Nanobody variants against an EthD domain-containing protein

Target, an EthD domain-containing protein from Chloroflexota: MASQTGYRTFNFSFIVSADKEKDWDEAFESHGEWMRETHSLIAKPDPTYGMLGTLVDYYISKAPEMKNPLDPSEGNTGNLIYTLNEVYTRPEGTEAHMEAAPSWKSFEKFLELVGESQATMVMHGEVIQSM

Starting nanobody (VHH): AVQLQASGGGFVQPGGSLRLSCAASGFTPSIKYMGWFRQAPGKEREFVSAILFILGLTYYADSVKGRFTISRDNSKNTVYLQMNSLRAEDTATYYCAARVSYSLPSPSPEDYDYWGQGTQVTVSS

Co-folded model of the target and the binder:
Amino acid sequence: MASQTGYRTFNFSFIVSADKEKDWDEAFESHGEWMRETHSLIAKPDPTYGMLGTLVDYYISKAPEMKNPLDPSEGNTGNLIYTLNEVYTRPEGTEAHMEAAPSWKSFEKFLELVGESQATMVMHGEVIQSM
Amino acid sequence: AVQLQASGGGFVQPGGSLRLSCAASGFTPSIKYMGWFRQAPGKEREFVSAILFILGLTYYADSVKGRFTISRDNSKNTVYLQMNSLRAEDTATYYCAARVSYSLPSPSPEDYDYWGQGTQVTVSS
Repeated sequence: MASQTGYRTFNFSFIVSADKEKDWDEAFESHGEWMRETHSLIAKPDPTYGMLGTLVDYYISKAPEMKNPLDPSEGNTGNLIYTLNEVYTRPEGTEAHMEAAPSWKSFEKFLELVGESQATMVMHGEVIQSM
Repeated sequence: AVQLQASGGGFVQPGGSLRLSCAASGFTPSIKYMGWFRQAPGKEREFVSAILFILGLTYYADSVKGRFTISRDNSKNTVYLQMNSLRAEDTATYYCAARVSYSLPSPSPEDYDYWGQGTQVTVSS
């Protein structure tokens, strides 16, 4: 089994006001549809996708924002945290993804949502540990 | 209001390199994109390159792709255009431009809100 060390990632985290939950759910649903149309997984390869076929994993998660992650008894802030995660076998995969991103029909709406949020973004991250 | 100051132009032989700078001042937090256009005598202003600040996405005209690189400095007030493998047809006045909307611009100058003064790039043997 090959290690993922040296693979490249996008790992984005967004703190989002709860009243924006529907907008974010819809944007990420649209993102997933676009990904399924434009990318293929390395585990189910399709050579027509070129470098967008170097995708290893793609998932989006959502959880309430805790007031204190070290003490859950303090409760939640009322905000949500979304994460967007993608793993590619090669640097050319993350580069190709970014080149294709404007073809996503909701890309401009997503940029507006990101601008309203608090975002932390790992762009073209390097996998330094895997199982 | 946003003010843009372009610099770094000059005279260079074919195959050479230049680095252009564009410094933004004024109400710069409103800027979403910065980029470069160029205009040769007798021609229309044409798109060269742009960078989206929020994601660091870069865009290039086909004629410069692979030779030019746009980047943004860590202070976020200055954008650079590294021009390598310069050719005679790259000779033009280069203009820095800024856009305050997230909507994706066409390569049309009409999509940009603020413009700097030009800086001359001359590529000649």

The site is a largely hydrophobic patch formed by the target's helical residues Met98, Pro102, Phe107, Glu108, Leu111, Glu112, Val114 and Gly115, along with Met121 and Met123 from its sheet. The nanobody meets it with CDR2 and CDR3. Every structure and outcome here reflects a computed view of the interface, and nothing was measured in a laboratory.

Numbering runs sequentially along each chain, with no antibody scheme. Changes are always to the binder, and the residues it touches are the target's. Each design is made from and compared with the working design, the best so far, initially the starting nanobody.

The first change, p.Leu52Phe, replaces a CDR2 leucine that rests against target Leu111. The design is a poorer predicted binder. It has no reliable placement on the target, possibly because the ring is too bulky for the space beside Leu111.

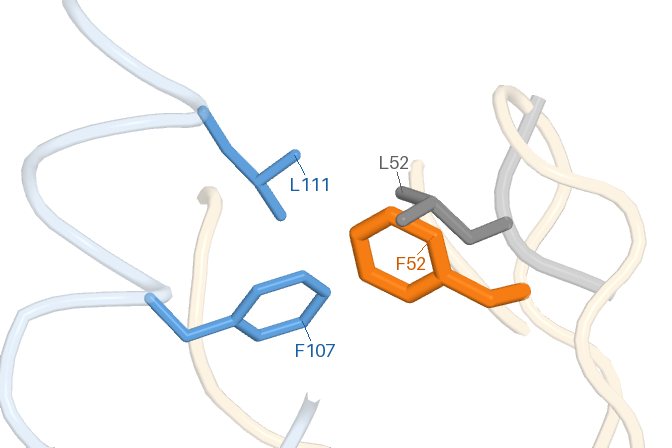
Binder p.Leu52Phe near target Phe107 and Leu111, with the old side chain gray, the new one orange and target residues blue. These views use one predicted model apiece and draw its polar contacts as dashes; some don't hold up in repeat predictions, and the text doesn't count them.

Also in CDR2, p.Leu57Phe alters a leucine lying against target Met98 and Phe107. This design ranks lower. Its position is uncertain, but the result suggests that shape matters here as well as hydrophobicity.

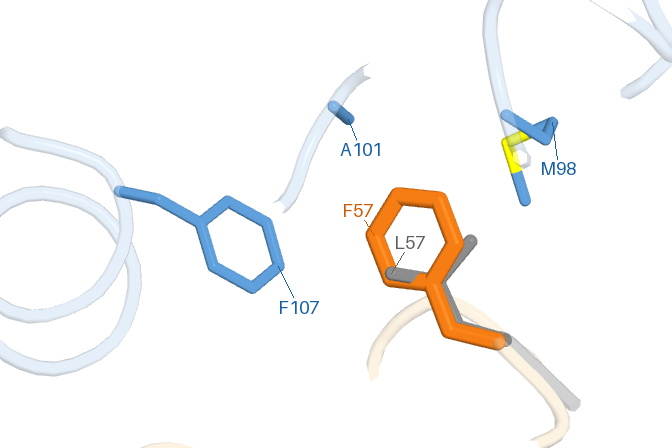
Binder p.Leu57Phe with target Met98, Ala101 and Phe107.

In p.Leu52Phe + p.Ser103Asp, the leucine on target Leu111 changes along with a CDR3 serine that grazes Glu108. The design is predicted to bind worse. No dependable complex emerges. Aspartate might repel Glu108, though Phe52 could account for the loss alone.

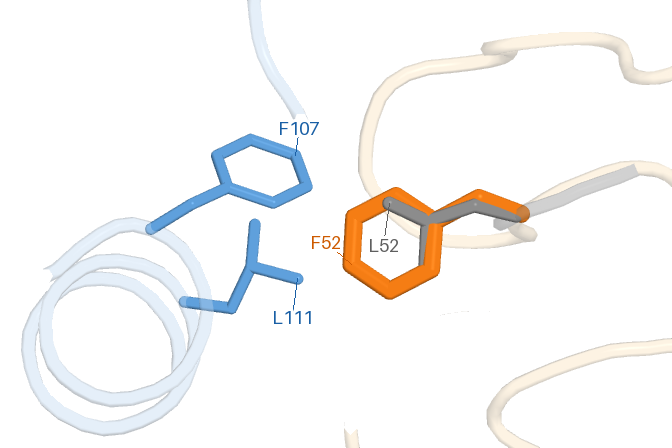
Binder p.Leu52Phe, overlaid on the earlier pose, with target Phe107 and Leu111.

The pair p.Tyr59Trp + p.Ser103Lys replaces residues that only brush target Pro102 and Glu108, respectively. It is expected to enhance affinity, and this becomes the working design. Trp59 now sits against Pro102, while Lys103 still only skims Glu108. A broader ring on proline or a positive charge near glutamate could help, but neither change is tested alone.

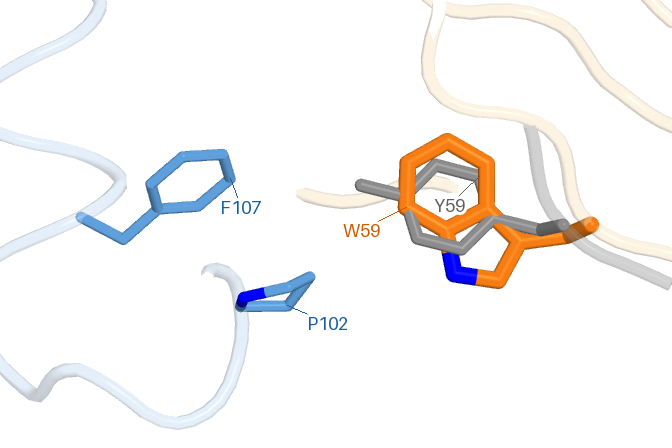
Binder p.Tyr59Trp beside target Pro102 and Phe107.

With p.Leu55Tyr, tyrosine replaces a CDR2 leucine nestled among target Phe12, Phe107, Leu111 and Met121. The design ranks far lower. It cannot be placed with confidence, and this hydrophobic hollow probably has trouble accommodating a large ring with a polar tip.

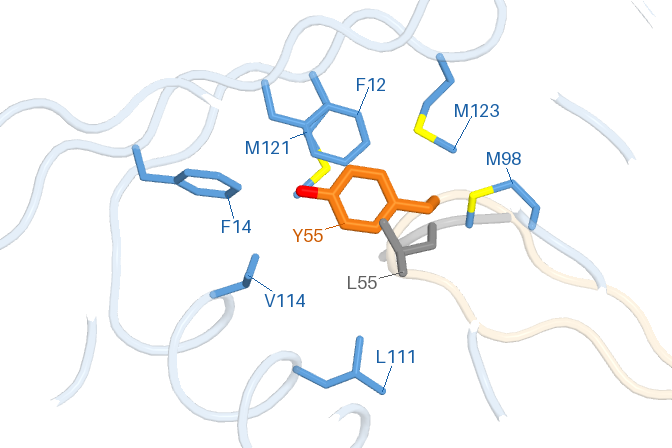
Binder p.Leu55Tyr, overlaid on the earlier pose, among target residues including Phe12, Met98, Leu111 and Met121.

Next, p.Ile54Tyr + p.Tyr102Arg changes the CDR2 contact with target Val114 and the CDR3 contact with Leu111 and Glu112. A much weaker binder is expected. No clear binding arrangement appears, so any pairing of arginine with Glu112 is speculative. Added bulk at 54 or the lost ring at 102 could be responsible.

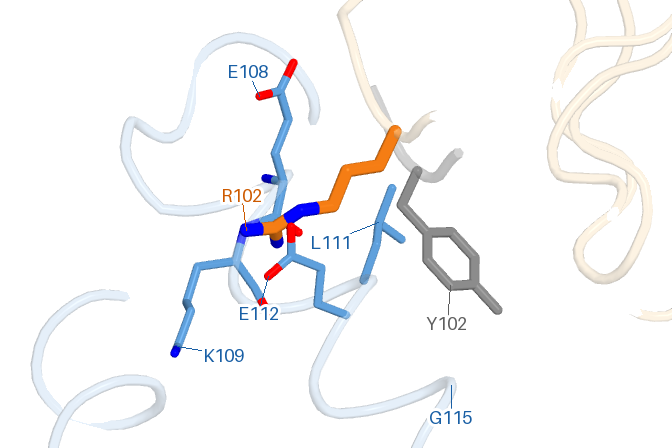
Binder p.Tyr102Arg, overlaid on the earlier pose, near target Glu108, Leu111 and Glu112.

The change p.Ile54Leu swaps the isoleucine on target Val114 for its isomer. This is a better predicted binder and becomes the working design. Leu54 keeps Val114 and also reaches Leu111, so moving the branch away from the backbone seems to improve the fit against the helix.

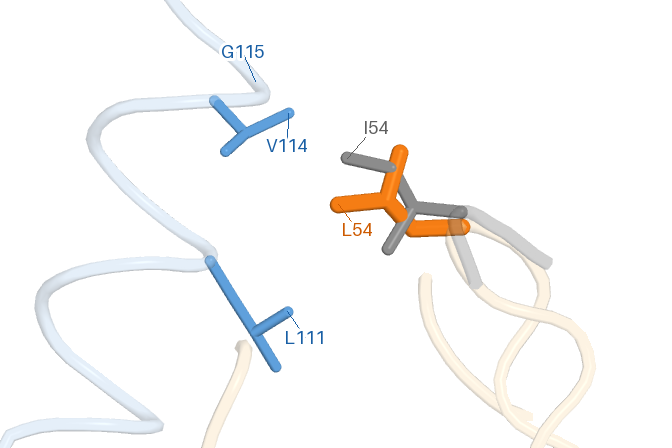
Binder p.Ile54Leu with target Leu111, Val114 and Gly115.

At the same position, p.Leu54Phe replaces the leucine now touching target Leu111 and Val114. The design is predicted to bind far worse. Its contacts cannot be trusted, but a rigid ring may be too wide for this spot, consistent with the earlier design carrying Tyr54.

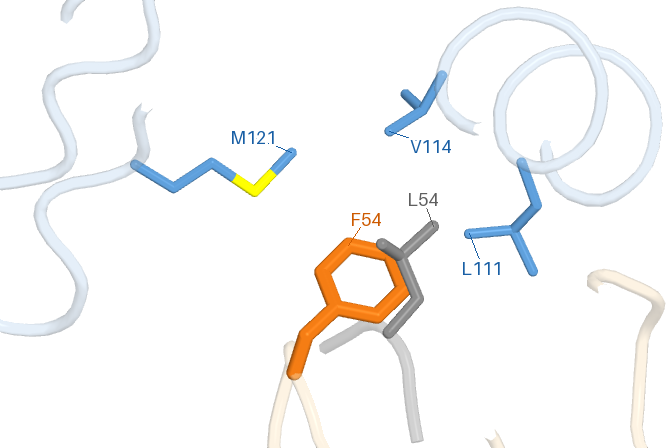
Binder p.Leu54Phe with target Leu111, Val114 and Met121.

In p.Leu55Gln + p.Tyr102Phe, the outgoing leucine contacts target Met98, Phe107, Leu111, Met121 and Met123, and the tyrosine contacts Leu111 and Glu112. The pair is expected to reduce affinity sharply. The binder finds no convincing position. Burying a polar amide among hydrophobic residues is a likely cost, though losing the tyrosine hydroxyl may also matter.

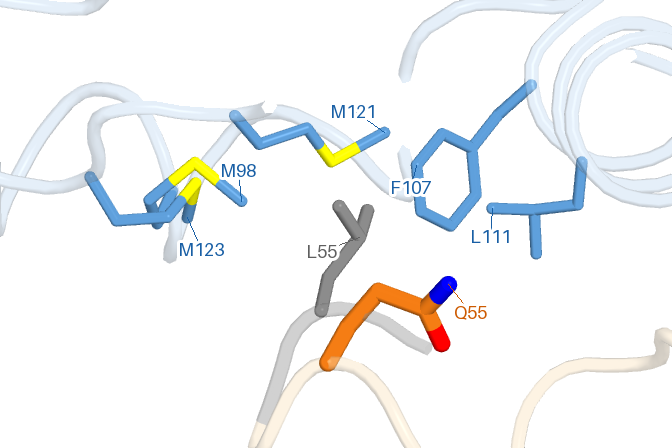
Binder p.Leu55Gln, overlaid on the earlier pose, among target Met98, Phe107, Leu111, Met121 and Met123.

The same residues, with the same partners, change in p.Leu55Trp + p.Tyr102Leu. The result is a much poorer predicted binder, again without a reliable placement. Tryptophan may overfill the hollow, and leucine may cover less of the helix than tyrosine does.

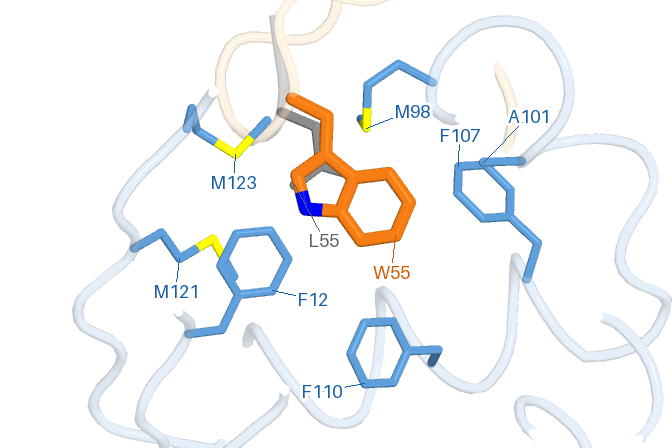
Binder p.Leu55Trp among target residues including Phe12, Met98, Phe107 and Met121.

The design p.Leu57Phe + p.Tyr102His alters the leucine now against target Met98, Pro102 and Phe107, and the tyrosine on Leu111 and Glu112. It ranks far lower, and its interface is unresolved. Phe57 is already unfavorable alone, so histidine's share is unclear.

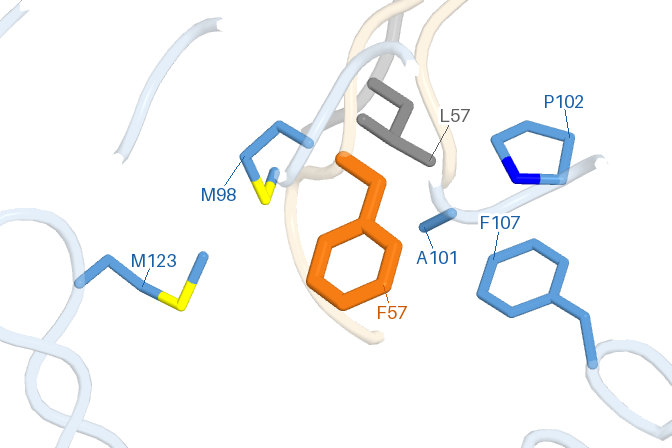
Binder p.Leu57Phe with target Met98, Ala101, Pro102, Phe107 and Met123.

In p.Leu57Phe + p.Lys103Tyr, that leucine changes together with the lysine, which by now lies against target Glu108. Far weaker binding is predicted. With no trustworthy complex to inspect, crowding at 57 and the lost charge at 103 both remain plausible causes.

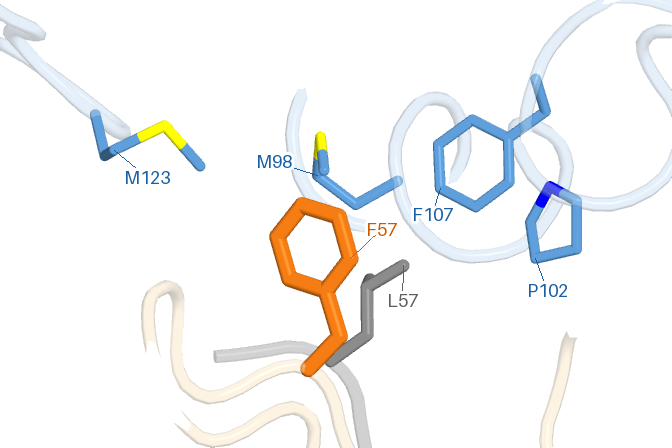
Binder p.Leu57Phe, overlaid on the earlier pose, with target Met98, Pro102, Phe107 and Met123.

The single change p.Leu55Val shortens the side chain lying among target Met98, Phe107, Leu111, Met121 and Met123. This design is expected to be a much weaker binder. Its placement is uncertain, and valine probably cannot reach far enough into the hollow. Together, the variants at 55 suggest a need for leucine's size and shape as well as its hydrophobicity.

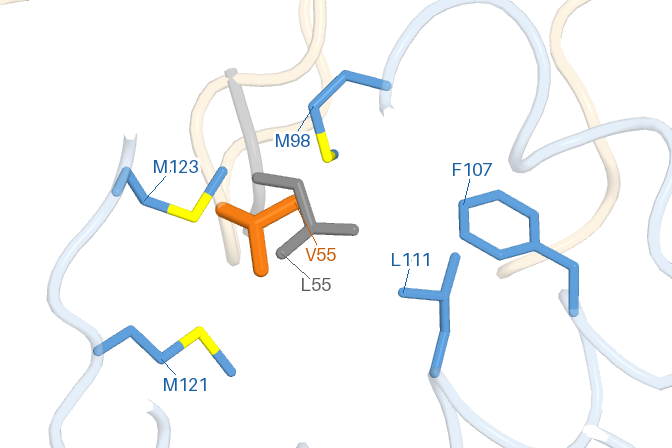
Binder p.Leu55Val among target Met98, Phe107, Leu111, Met121 and Met123.

With p.Trp59Tyr + p.Tyr102Phe, a tryptophan now only grazing target Pro102 reverts to tyrosine, and the ring on Leu111 and Glu112 loses its hydroxyl. The design ranks much lower. No firm arrangement is predicted, and the old contacts do not readily explain so large a drop or show which change causes it.

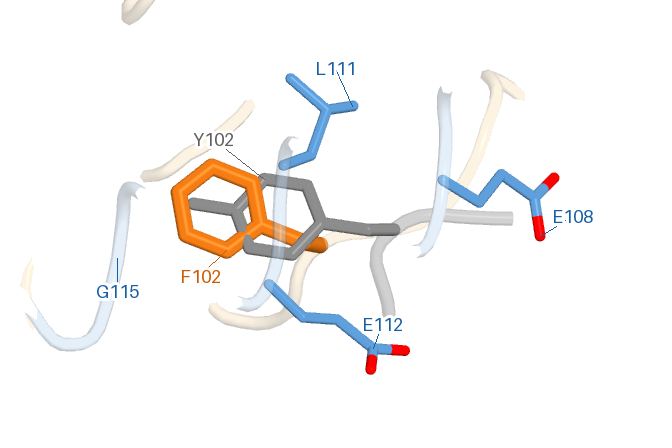
Binder p.Tyr102Phe with target Glu108, Leu111, Glu112 and Gly115.

The pair p.Leu54Met + p.Arg99Lys changes the leucine on target Leu111 and Val114, and a CDR3 arginine with no consistent target contact. The design is predicted to bind far better and becomes the working design. Met54 touches the same residues and Lys99 gains no lasting partner, so the contacts do not explain the gain. Flexible methionine may fit more closely, or lysine may influence the loop, but their effects are not separated.

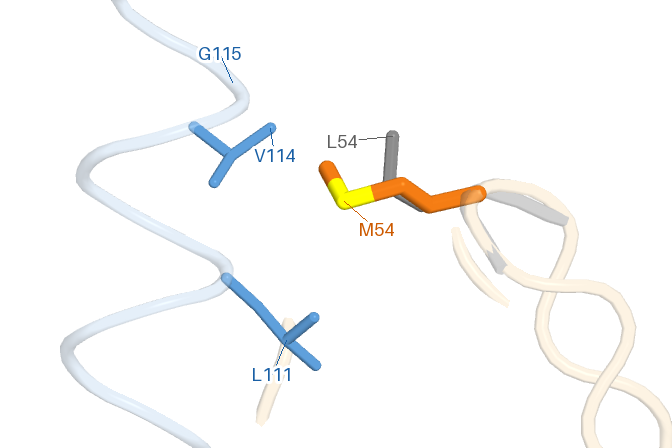
Binder p.Leu54Met with target Leu111, Val114 and Gly115.

In CDR3, p.Leu104Gly + p.Ser108Pro replaces a leucine that lies against target Pro102, Phe107 and Glu108, with a backbone hydrogen bond to Glu108, and a serine with no regular partner. The design is a far poorer predicted binder. Gly104 merely brushes Glu108 without that bond, and binder Pro108 makes no persistent contact. Binder Leu52 and Pro107 newly meet target Phe107 and Pro102, respectively, without making up the difference. The missing leucine side chain is a likely cause, though proline could also reshape the loop.

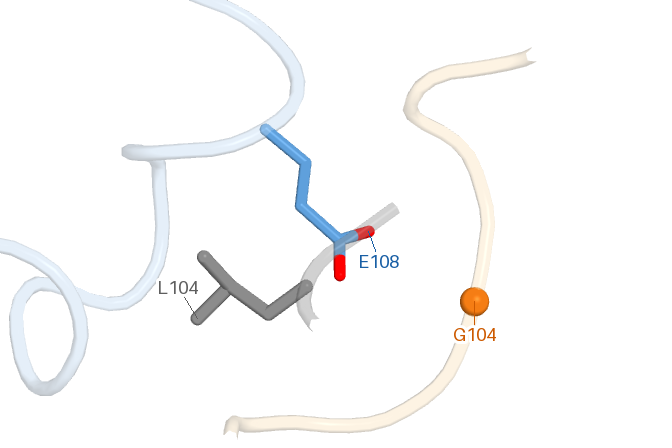
Binder p.Leu104Gly near target Glu108, with the old binder overlaid on the new pose.

The design p.Tyr102Ser + p.Lys103Asn replaces the tyrosine on target Leu111 and Glu112 and the lysine on Glu108. These changes are expected to reduce affinity greatly. Ser102 only skims those residues, Asn103 stays against Glu108, and binder Leu52 picks up Phe107. The loss probably reflects the missing aromatic surface, the missing positive charge, or both.

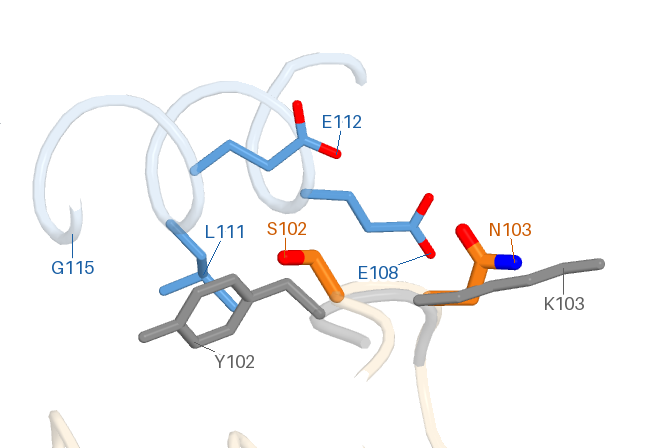
Binder p.Tyr102Ser + p.Lys103Asn with target Glu108, Leu111, Glu112 and Gly115.

The best design overall carries p.Ile54Met + p.Tyr59Trp + p.Arg99Lys + p.Ser103Lys relative to the start. It ranks far higher than the starting nanobody, and its interface is predicted with confidence.

Final sequence: AVQLQASGGGFVQPGGSLRLSCAASGFTPSIKYMGWFRQAPGKEREFVSAILFMLGLTWYADSVKGRFTISRDNSKNTVYLQMNSLRAEDTATYYCAAKVSYKLPSPSPEDYDYWGQGTQVTVSS

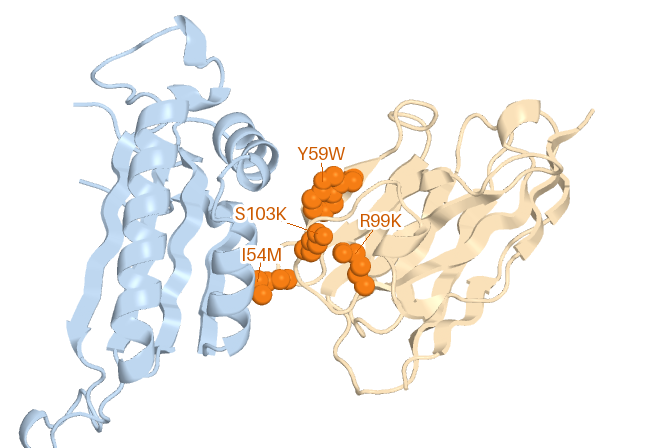
The whole final complex, with the target pale blue, the binder pale orange and side chains that differ from the start as orange spheres.

Against this target, the predictions favor medium-sized, nonaromatic hydrophobic side chains at the CDR2 core of the interface. Binder Leu55 fills the hollow lined by Met98, Phe107, Leu111, Met121 and Met123, flanked by Leu52 on Leu111 and Leu57 on Met98, Pro102 and Phe107. Position 54, facing Leu111 and Val114, prefers leucine to isoleucine, and the top design has methionine there alongside Lys99.

In CDR3, the predictions favor Tyr102 across target Leu111 and Glu112, lysine at 103 beside Glu108, and Leu104 against Pro102 and Phe107 with its backbone bonded to Glu108. Support for these residues, and for Trp59 in CDR2, is less direct because they change only in pairs. The choices to avoid are aromatic rings at 52, 54, 55 and 57 and a shorter side chain at 55, and probably also a polar residue at 55 or very small residues at 102 and 104.